# Designing a nanobody against a Vibrio monooxygenase

The target was an antibiotic biosynthesis monooxygenase from Vibrio: MTTLYVTAGLVLSSERPRQEVLAAMRQLTQATLTEPGCVSFEFLAHHADPSRFTLWERWDSEAALDAHYHKAHTRAYLSQGWTRIESLHKHYSLTSPEA

The starting nanobody, numbered sequentially rather than by an antibody scheme, was: QVQLVESGGGLVQAGGSLRLSCAASGYTDFILEMGWFRQAPGKEREGVAAMSASGSSTLYADSVKGRFTISRDKGKNTVYLQMDSLKPEDTATYYCAARVLSRRMRLEYQWGQGTQVTVSS

Backbone model:
Amino acid sequence: MTTLYVTAGLVLSSERPRQEVLAAMRQLTQATLTEPGCVSFEFLAHHADPSRFTLWERWDSEAALDAHYHKAHTRAYLSQGWTRIESLHKHYSLTSPEA
Amino acid sequence: QVQLVESGGGLVQAGGSLRLSCAASGYTDFILEMGWFRQAPGKEREGVAAMSASGSSTLYADSVKGRFTISRDKGKNTVYLQMDSLKPEDTATYYCAARVLSRRMRLEYQWGQGTQVTVSS
């Protein structure tokens, strides 16, 4: 089992108030942290740009991440178009046998 | 954002084998699953085989079970369809497909151009 790290650079893409997008991000976070195999899942606001966020994720396996994209809370977030992706990468730790 | 290029199609006698390849490039970390569809002239496009991004699950159409095998390389950018015991009814254009998370954060299909497989009797 190799821990999978995910980073995403996100930009607001909704006409709705920023406050509503933040509430959606918090709801997704709370639900995602309950998923089997989710180690961490955190939206971070950029210090100098209120329209930009970084999402940091850790999963016990790639299969856990696959399952995450089938969860109702994930699909609900995606269906609203709150953010768009500037970058998205999967990583292994440098100490991983996969590295 | 994701580009898919198929190869490996051709003409083969019934009972023969072919191996299709699909190379993905671009934002491949966005791919949630990859698979193969096919379309014969005058018929609707149908799913043939699919594999999740992790490789942990596979799915086959009933008509190809036991004859076709989907696989991927360790690099996660290429999937293969091994087609054995081919029959004339397997004749079709075969399309690689990927289900991707788009930059607009939507789950969408991306399609290759297709490769022709013709099985003669």

Every structure and every effect on binding described here was predicted by computation, not measured.

Trial 1. The first changes to the binder were A53→Y + R103→Q. In CDR2, A53 had only grazed target E62, D66 and K90, while R103 in CDR3 hydrogen-bonded to the backbone of target I85 and E86. The modelled complex appeared less stable than that of its parent, the starting design. No reliable pose emerged, so the loss could not be traced to either change.

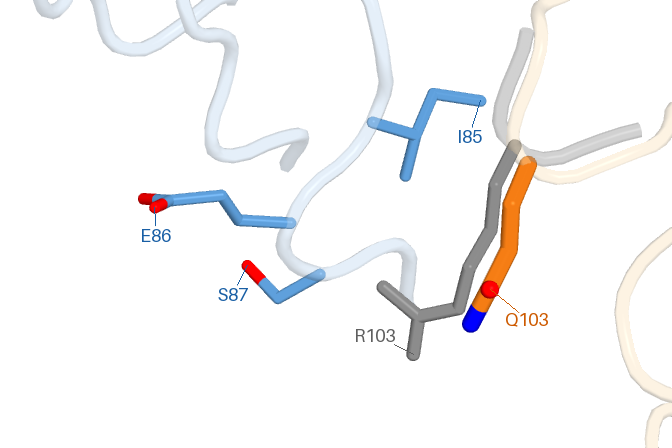
Binder R103→Q beside target I85, E86 and S87, with the old side chain gray, the new one orange and target residues blue. Dashes in these pictures mark polar contacts in a single prediction; the text counts only contacts that most of the models share.

Trial 2. Next came L32→F + S102→T. Binder L32, in CDR1, had rested against target Y69, and S102 in CDR3 lightly touched target I85. The predicted bond with the target was weaker than the parent's. The variant could not be placed with confidence, leaving it unclear whether either larger side chain fitted.

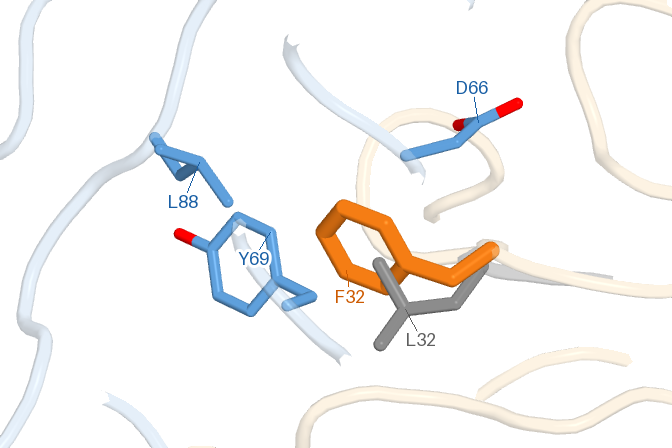
Binder L32→F with target D66, Y69 and L88.

Trial 3. The binder was changed by S52→D + R103→T. S52 had hydrogen-bonded to target D66, and R103 to the target backbone at I85 and E86. What followed was a predicted impairment of binding. The pose was uncertain, though an aspartate beside the acidic D66 might have introduced charge repulsion.

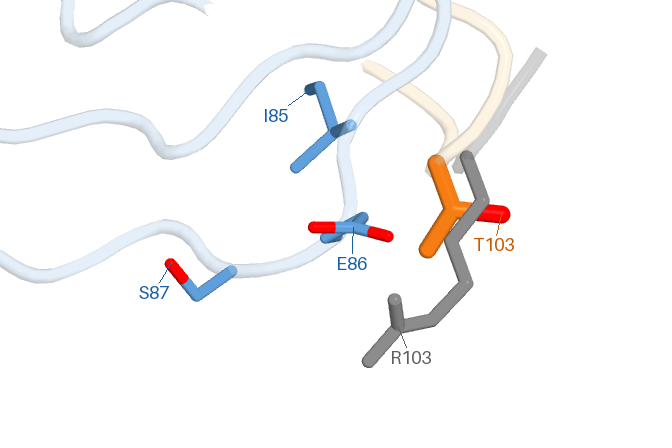
Binder R103→T with target I85, E86 and S87.

Trial 4. S54→T + L107→Y enlarged two binder side chains. S54 had lain against target E62 and bonded to D66 through both backbone and side chain, while L107 leaned on target L78. The mutant was expected to bind less avidly than the parent. Without a dependable pose, the cause stayed open.

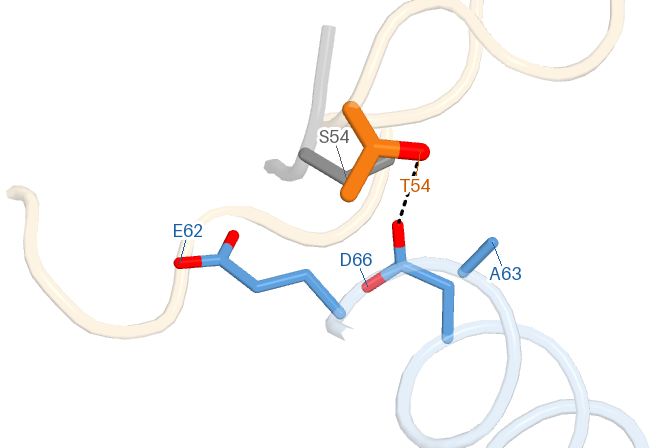
Binder S54→T with target E62, A63 and D66.

Trial 5. S54→A + L101→R removed a binder hydroxyl that bonded to target D66 and replaced a leucine nestled among target Y69, L78 and I85. The computed verdict was worsened binding, and the starting design remained the parent. No trustworthy pose was found, but putting a charge into that hydrophobic patch was a plausible cost.

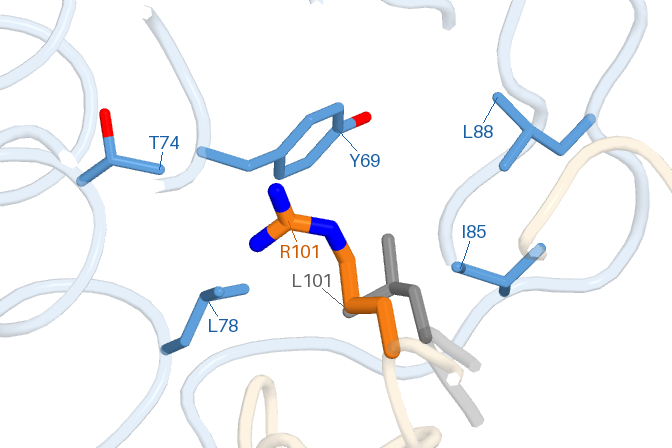
Binder L101→R, laid onto the earlier design's pose, with target Y69, T74, L78, I85 and L88.

Trial 6. R99→E + S102→G + M105→G all fell in CDR3. R99 had sat near the likewise positive target R75, S102 grazed target I85, and M105 packed against target Y77, L78, T83, R84 and I85. With these changes the modelled complex appeared far more stable, and the variant became the parent. E99 formed a salt bridge with R75, while both glycines made only faint contact. Binder F30 gained packing with target H89, binder L101 with target L88, and binder R106 bonded to the backbone of target S79. Turning repulsion into attraction probably helped, and the glycines may have let the loop settle, but no change was tested alone.

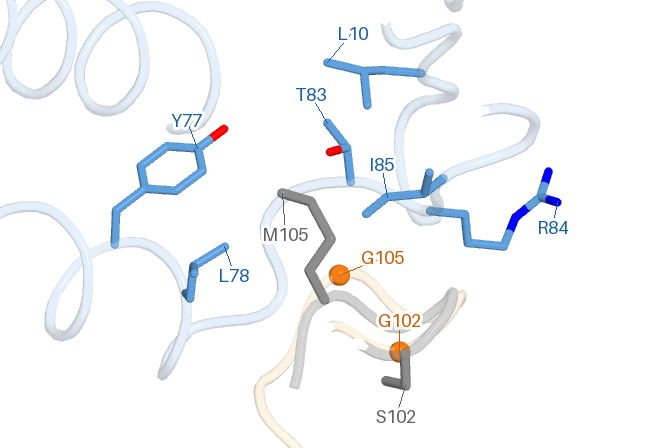
Binder M105→G + S102→G with target L10, Y77, L78, T83, R84 and I85.

Trial 7. S52→T + S54→A altered the two CDR2 serines that hydrogen-bonded to target D66. The predicted association was stronger than the parent's, and both changes were carried forward. T52 kept its bond and added packing against target H70. A54 lay against target E62 and D66 and retained its backbone bond, and the backbone of binder S56 now bonded to D66 too. These gains may have outweighed the missing hydroxyl and a lost contact between binder L101 and target Y69. Alanine's presence here also made L101→R the likelier culprit in trial 5.

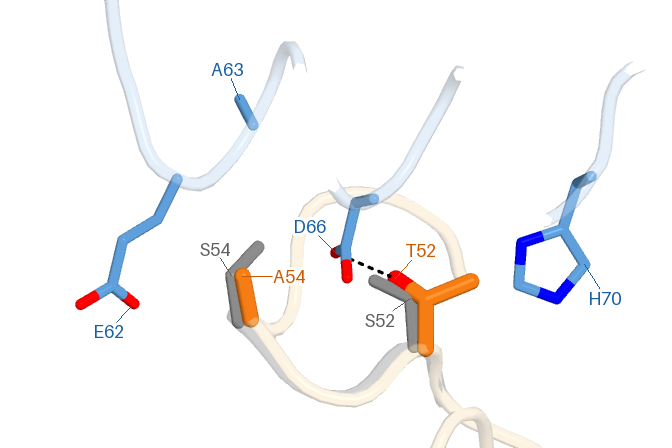
Binder S52→T + S54→A with target E62, A63, D66 and H70.

Trial 8. The binder received T52→S + E99→L. T52 had engaged target D66 and H70, and E99 had paired with target R75. The result was a computed decline in binding. S52 held D66 but not H70, L99 scarcely reached R75, and binder S56 lost its backbone bond to D66. Binder E33 picked up both H70 and a salt bridge to R75, apparently without making up the difference.

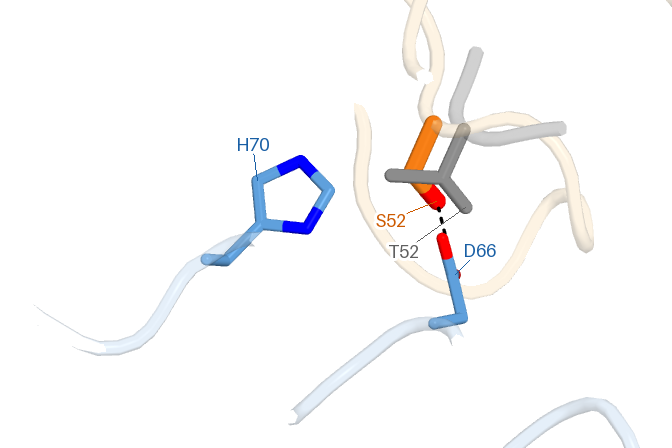
Binder T52→S with target D66 and H70.

Trial 9. L32→F + G105→T replaced the binder leucine on target Y69 and the glycine that skimmed target L78, G81, T83 and I85. This mutant was predicted to bind far less avidly than the parent. Its placement was unresolved, as in the earlier trial with F32, but either added bulk could have been responsible.

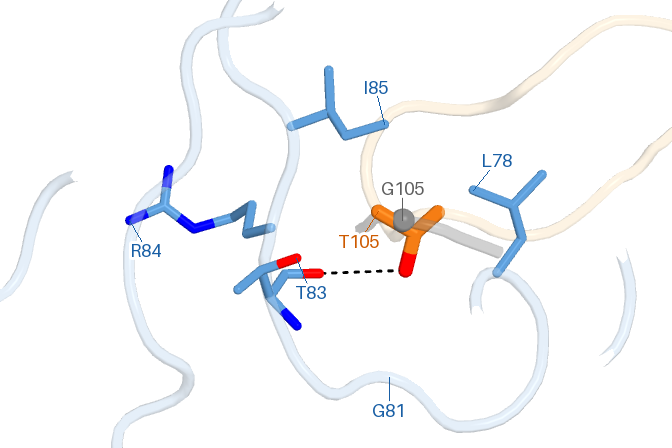
Binder G105→T with target L78, G81, T83, R84 and I85.

Trial 10. T52→S + A54→S + G105→M restored three of the binder's original residues. T52 had touched target D66 and H70, A54 had met E62 and D66, and G105 made only glancing contacts. The prediction was for much worse binding. Both serines bonded to D66 and M105 packed against target L78, R84 and I85, yet binder R106 lost its bonds to the backbone of target S79 and Q80, and binder S56 its bond to D66. This was the trial 6 design with methionine put back, so the size of the drop suggested that M105 cost more than its packing returned.

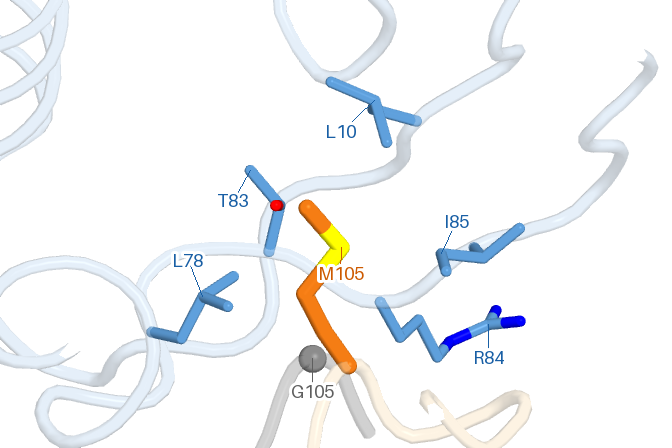
Binder G105→M with target L10, L78, T83, R84 and I85.

Trial 11. R106→Y + L107→N changed neighbours in CDR3. R106, though near the positive target R16, had bonded to the backbone of S79 and Q80 and lain across Q80 and G81. L107 had packed against target L78. The computed complex appeared far less stable than the parent's. Y106 merely brushed L78, and N107 brushed R75 and L78. Losing both the hydrogen bonds and the hydrophobic contact probably outweighed new packing by binder D29 and L101.

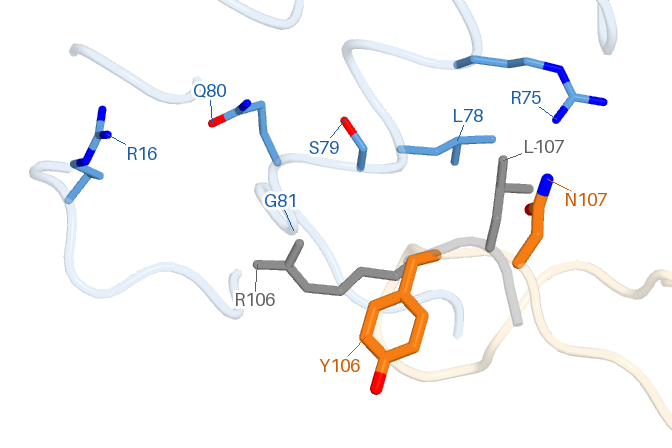
Binder R106→Y + L107→N with target R16, R75, L78, S79, Q80 and G81.

Trial 12. R103→M + G105→L replaced the binder arginine bonded to the backbone of target I85 and E86, along with the nearby, lightly touching glycine. The modelled bond with the target was far weaker than the parent's. L105 packed against target L78, T83 and I85, but M103 hardly met the target, and binder R106 lost its bonds to S79 and Q80. Even the backbone-to-backbone bond at position 103 disappeared, suggesting that the loop had shifted.

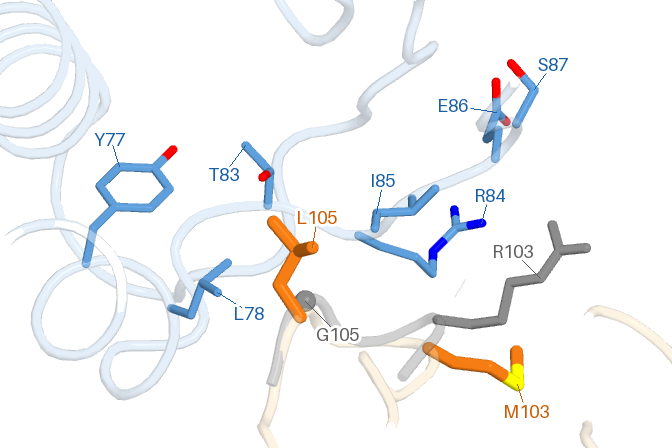
Binder R103→M + G105→L with target Y77, L78 and T83 through S87.

Trial 13. The binder was changed by L32→Y + G55→E. L32 had rested on target Y69, and G55 had just reached target D66. A large predicted impairment followed. Y32 kept Y69 and made a backbone bond to target H70, while E55 found no steady partner. Despite new contacts from binder Y27, F30 and L101, both T52 and S56 lost bonds to D66. Glutamate may have been repelled by this acidic patch, or the larger tyrosine may have displaced CDR2.

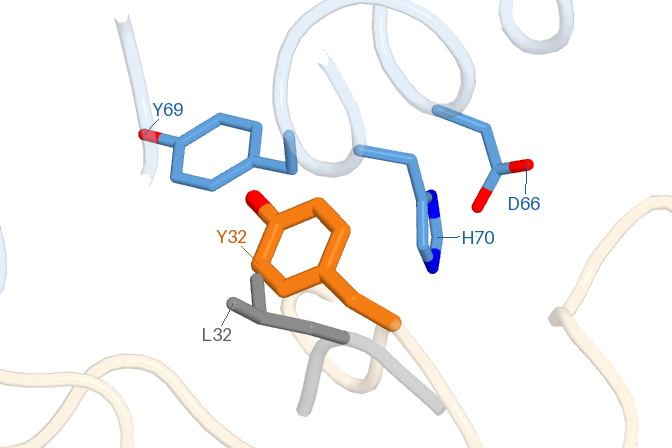
Binder L32→Y with target D66, Y69 and H70.

Trial 14. Before E33→Y + T52→N, binder E33 had only grazed target H70, while T52 packed against it and bonded to D66. The mutant was expected to hold the target less tightly than the parent. Y33 took over the H70 packing and N52 bonded to D66, but binder A54 and S56 lost their backbone bonds to that aspartate. The seating of the whole loop seemed to matter more than a single preserved bond.

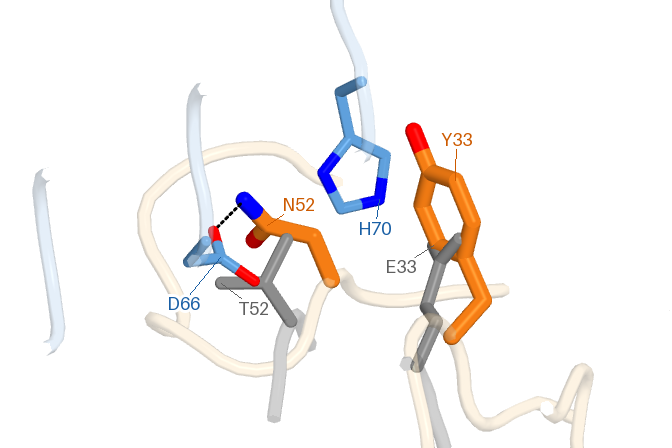
Binder E33→Y + T52→N with target D66 and H70.

Trial 15. F30→I + A54→L shrank a CDR1 residue lying on target I85 and L88 and enlarged a CDR2 residue lying on target E62 and D66. The computed verdict was sharply worsened binding. I30 reached only L88. L54 added target A63 to its packing, but both it and binder S56 lost their backbone bonds to D66. Too little bulk at one site and too much at the other were both plausible causes.

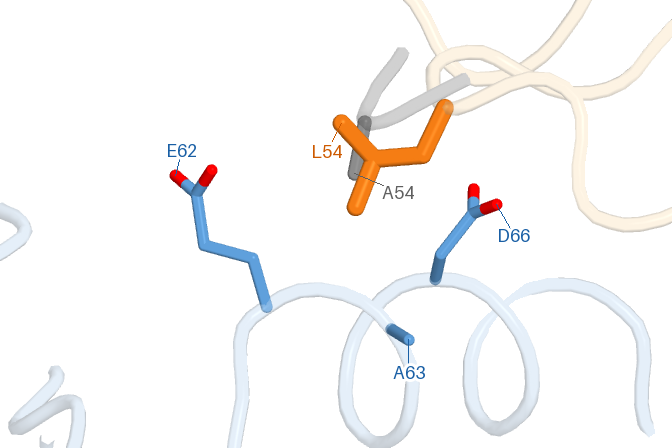
Binder A54→L with target E62, A63 and D66.

Trial 16. E99→R + G102→D + R106→Y rearranged the charges of CDR3. E99 had formed the salt bridge to target R75, G102 had skimmed target I85, and R106 had held the target backbone at S79 and Q80. The predicted complex appeared far less stable than the parent's. It had no convincing pose, although renewed repulsion from R75 and the removal of R106 were reasonable suspects.

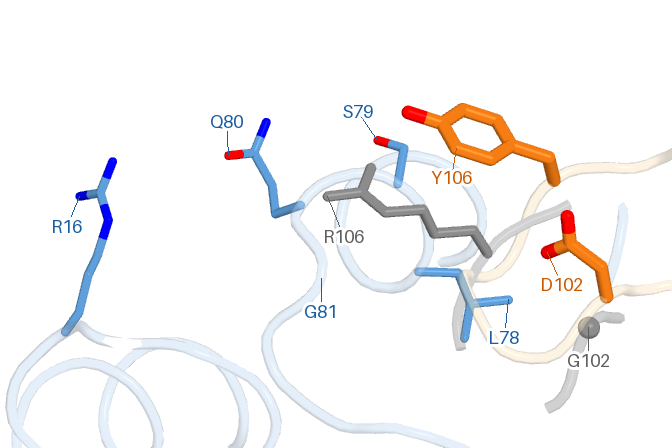
Binder G102→D + R106→Y with target R16, L78, S79, Q80 and G81.

Trial 17. L101→I + R104→N also altered CDR3. In the parent, L101 packed against target L78 and I85, and R104 lightly touched target G81, T83 and R84. The variant's predicted grip was stronger, and it became the new parent. I101 packed against target Y69 and L78, N104 remained peripheral, and binder D29 gained packing with target L88 and H89. Isoleucine's shape may have suited the patch, but the contacts did not settle which change helped.

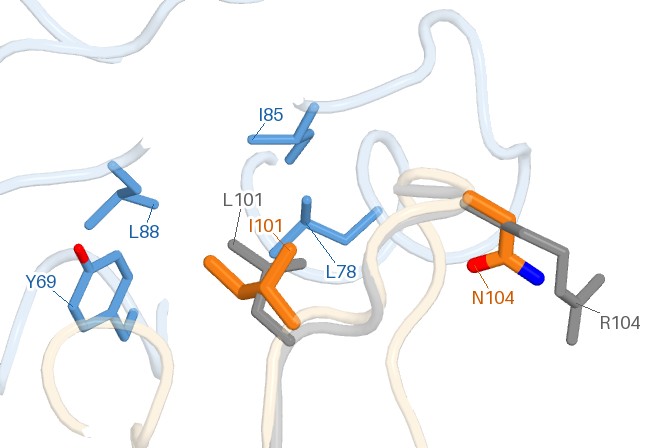
Binder L101→I + R104→N with target Y69, L78, I85 and L88.

Trial 18. The binder took on A54→S + G105→L. A54 had rested on target E62 with a backbone bond to D66, and G105 had skimmed target L78, G81, T83 and I85. What followed was a large predicted loss of binding. S54 added a hydrogen bond to D66 and L105 packed against T83 and I85, but binder S56 lost packing and its backbone bond with D66, and binder D29 came away from target L88. Local gains again seemed to cost contacts elsewhere.

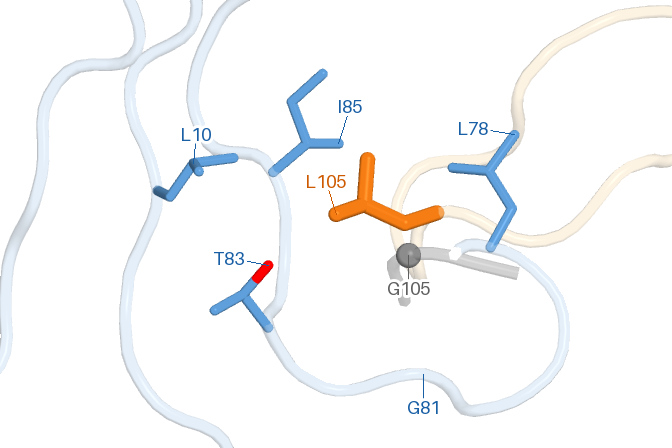
Binder G105→L with target L10, L78, G81, T83 and I85.

The best design overall came from trial 17 and carried S52→T + S54→A + R99→E + L101→I + S102→G + R104→N + M105→G. It was predicted to bind far better than the starting nanobody, with a confidently modelled interface.

Its sequence was: QVQLVESGGGLVQAGGSLRLSCAASGYTDFILEMGWFRQAPGKEREGVAAMTAAGSSTLYADSVKGRFTISRDKGKNTVYLQMDSLKPEDTATYYCAAEVIGRNGRLEYQWGQGTQVTVSS

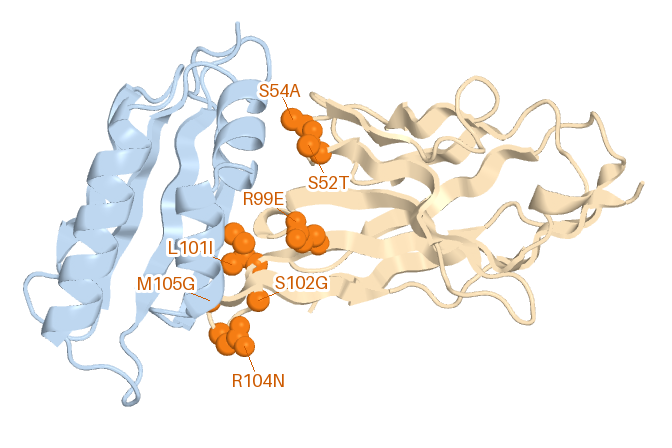
The final complex, with the target pale blue, the binder pale orange and side chains that differ from the start as orange spheres.

Against this target, the predictions favored a compact, uncharged CDR2 surface around target D66. Threonine at binder position 52 supplied a hydrogen bond and reached target H70, while alanine at 54 and serine at 56 offered backbone bonds. In CDR3 they favored an acid at 99 opposite target R75, aliphatic residues at 101 and 107 against the patch around target L78, and arginines at 103 and 106 holding the target's backbone. In CDR1, the best design kept D29 bonded to the backbone of target K90, aromatic F30 on target I85 and L88, and L32 on target Y69.

The predictions disfavored acids at binder positions 52 and 55, positive charge at 99 or 101, aromatics at 32 and bulk at 54. Every variant that replaced glycine at 105 was predicted to bind far worse, even when the new side chain added packing. Because changes always came in groups, these preferences remained inferences, but together they favored preserving the loops' hydrogen bonds over filling every available space.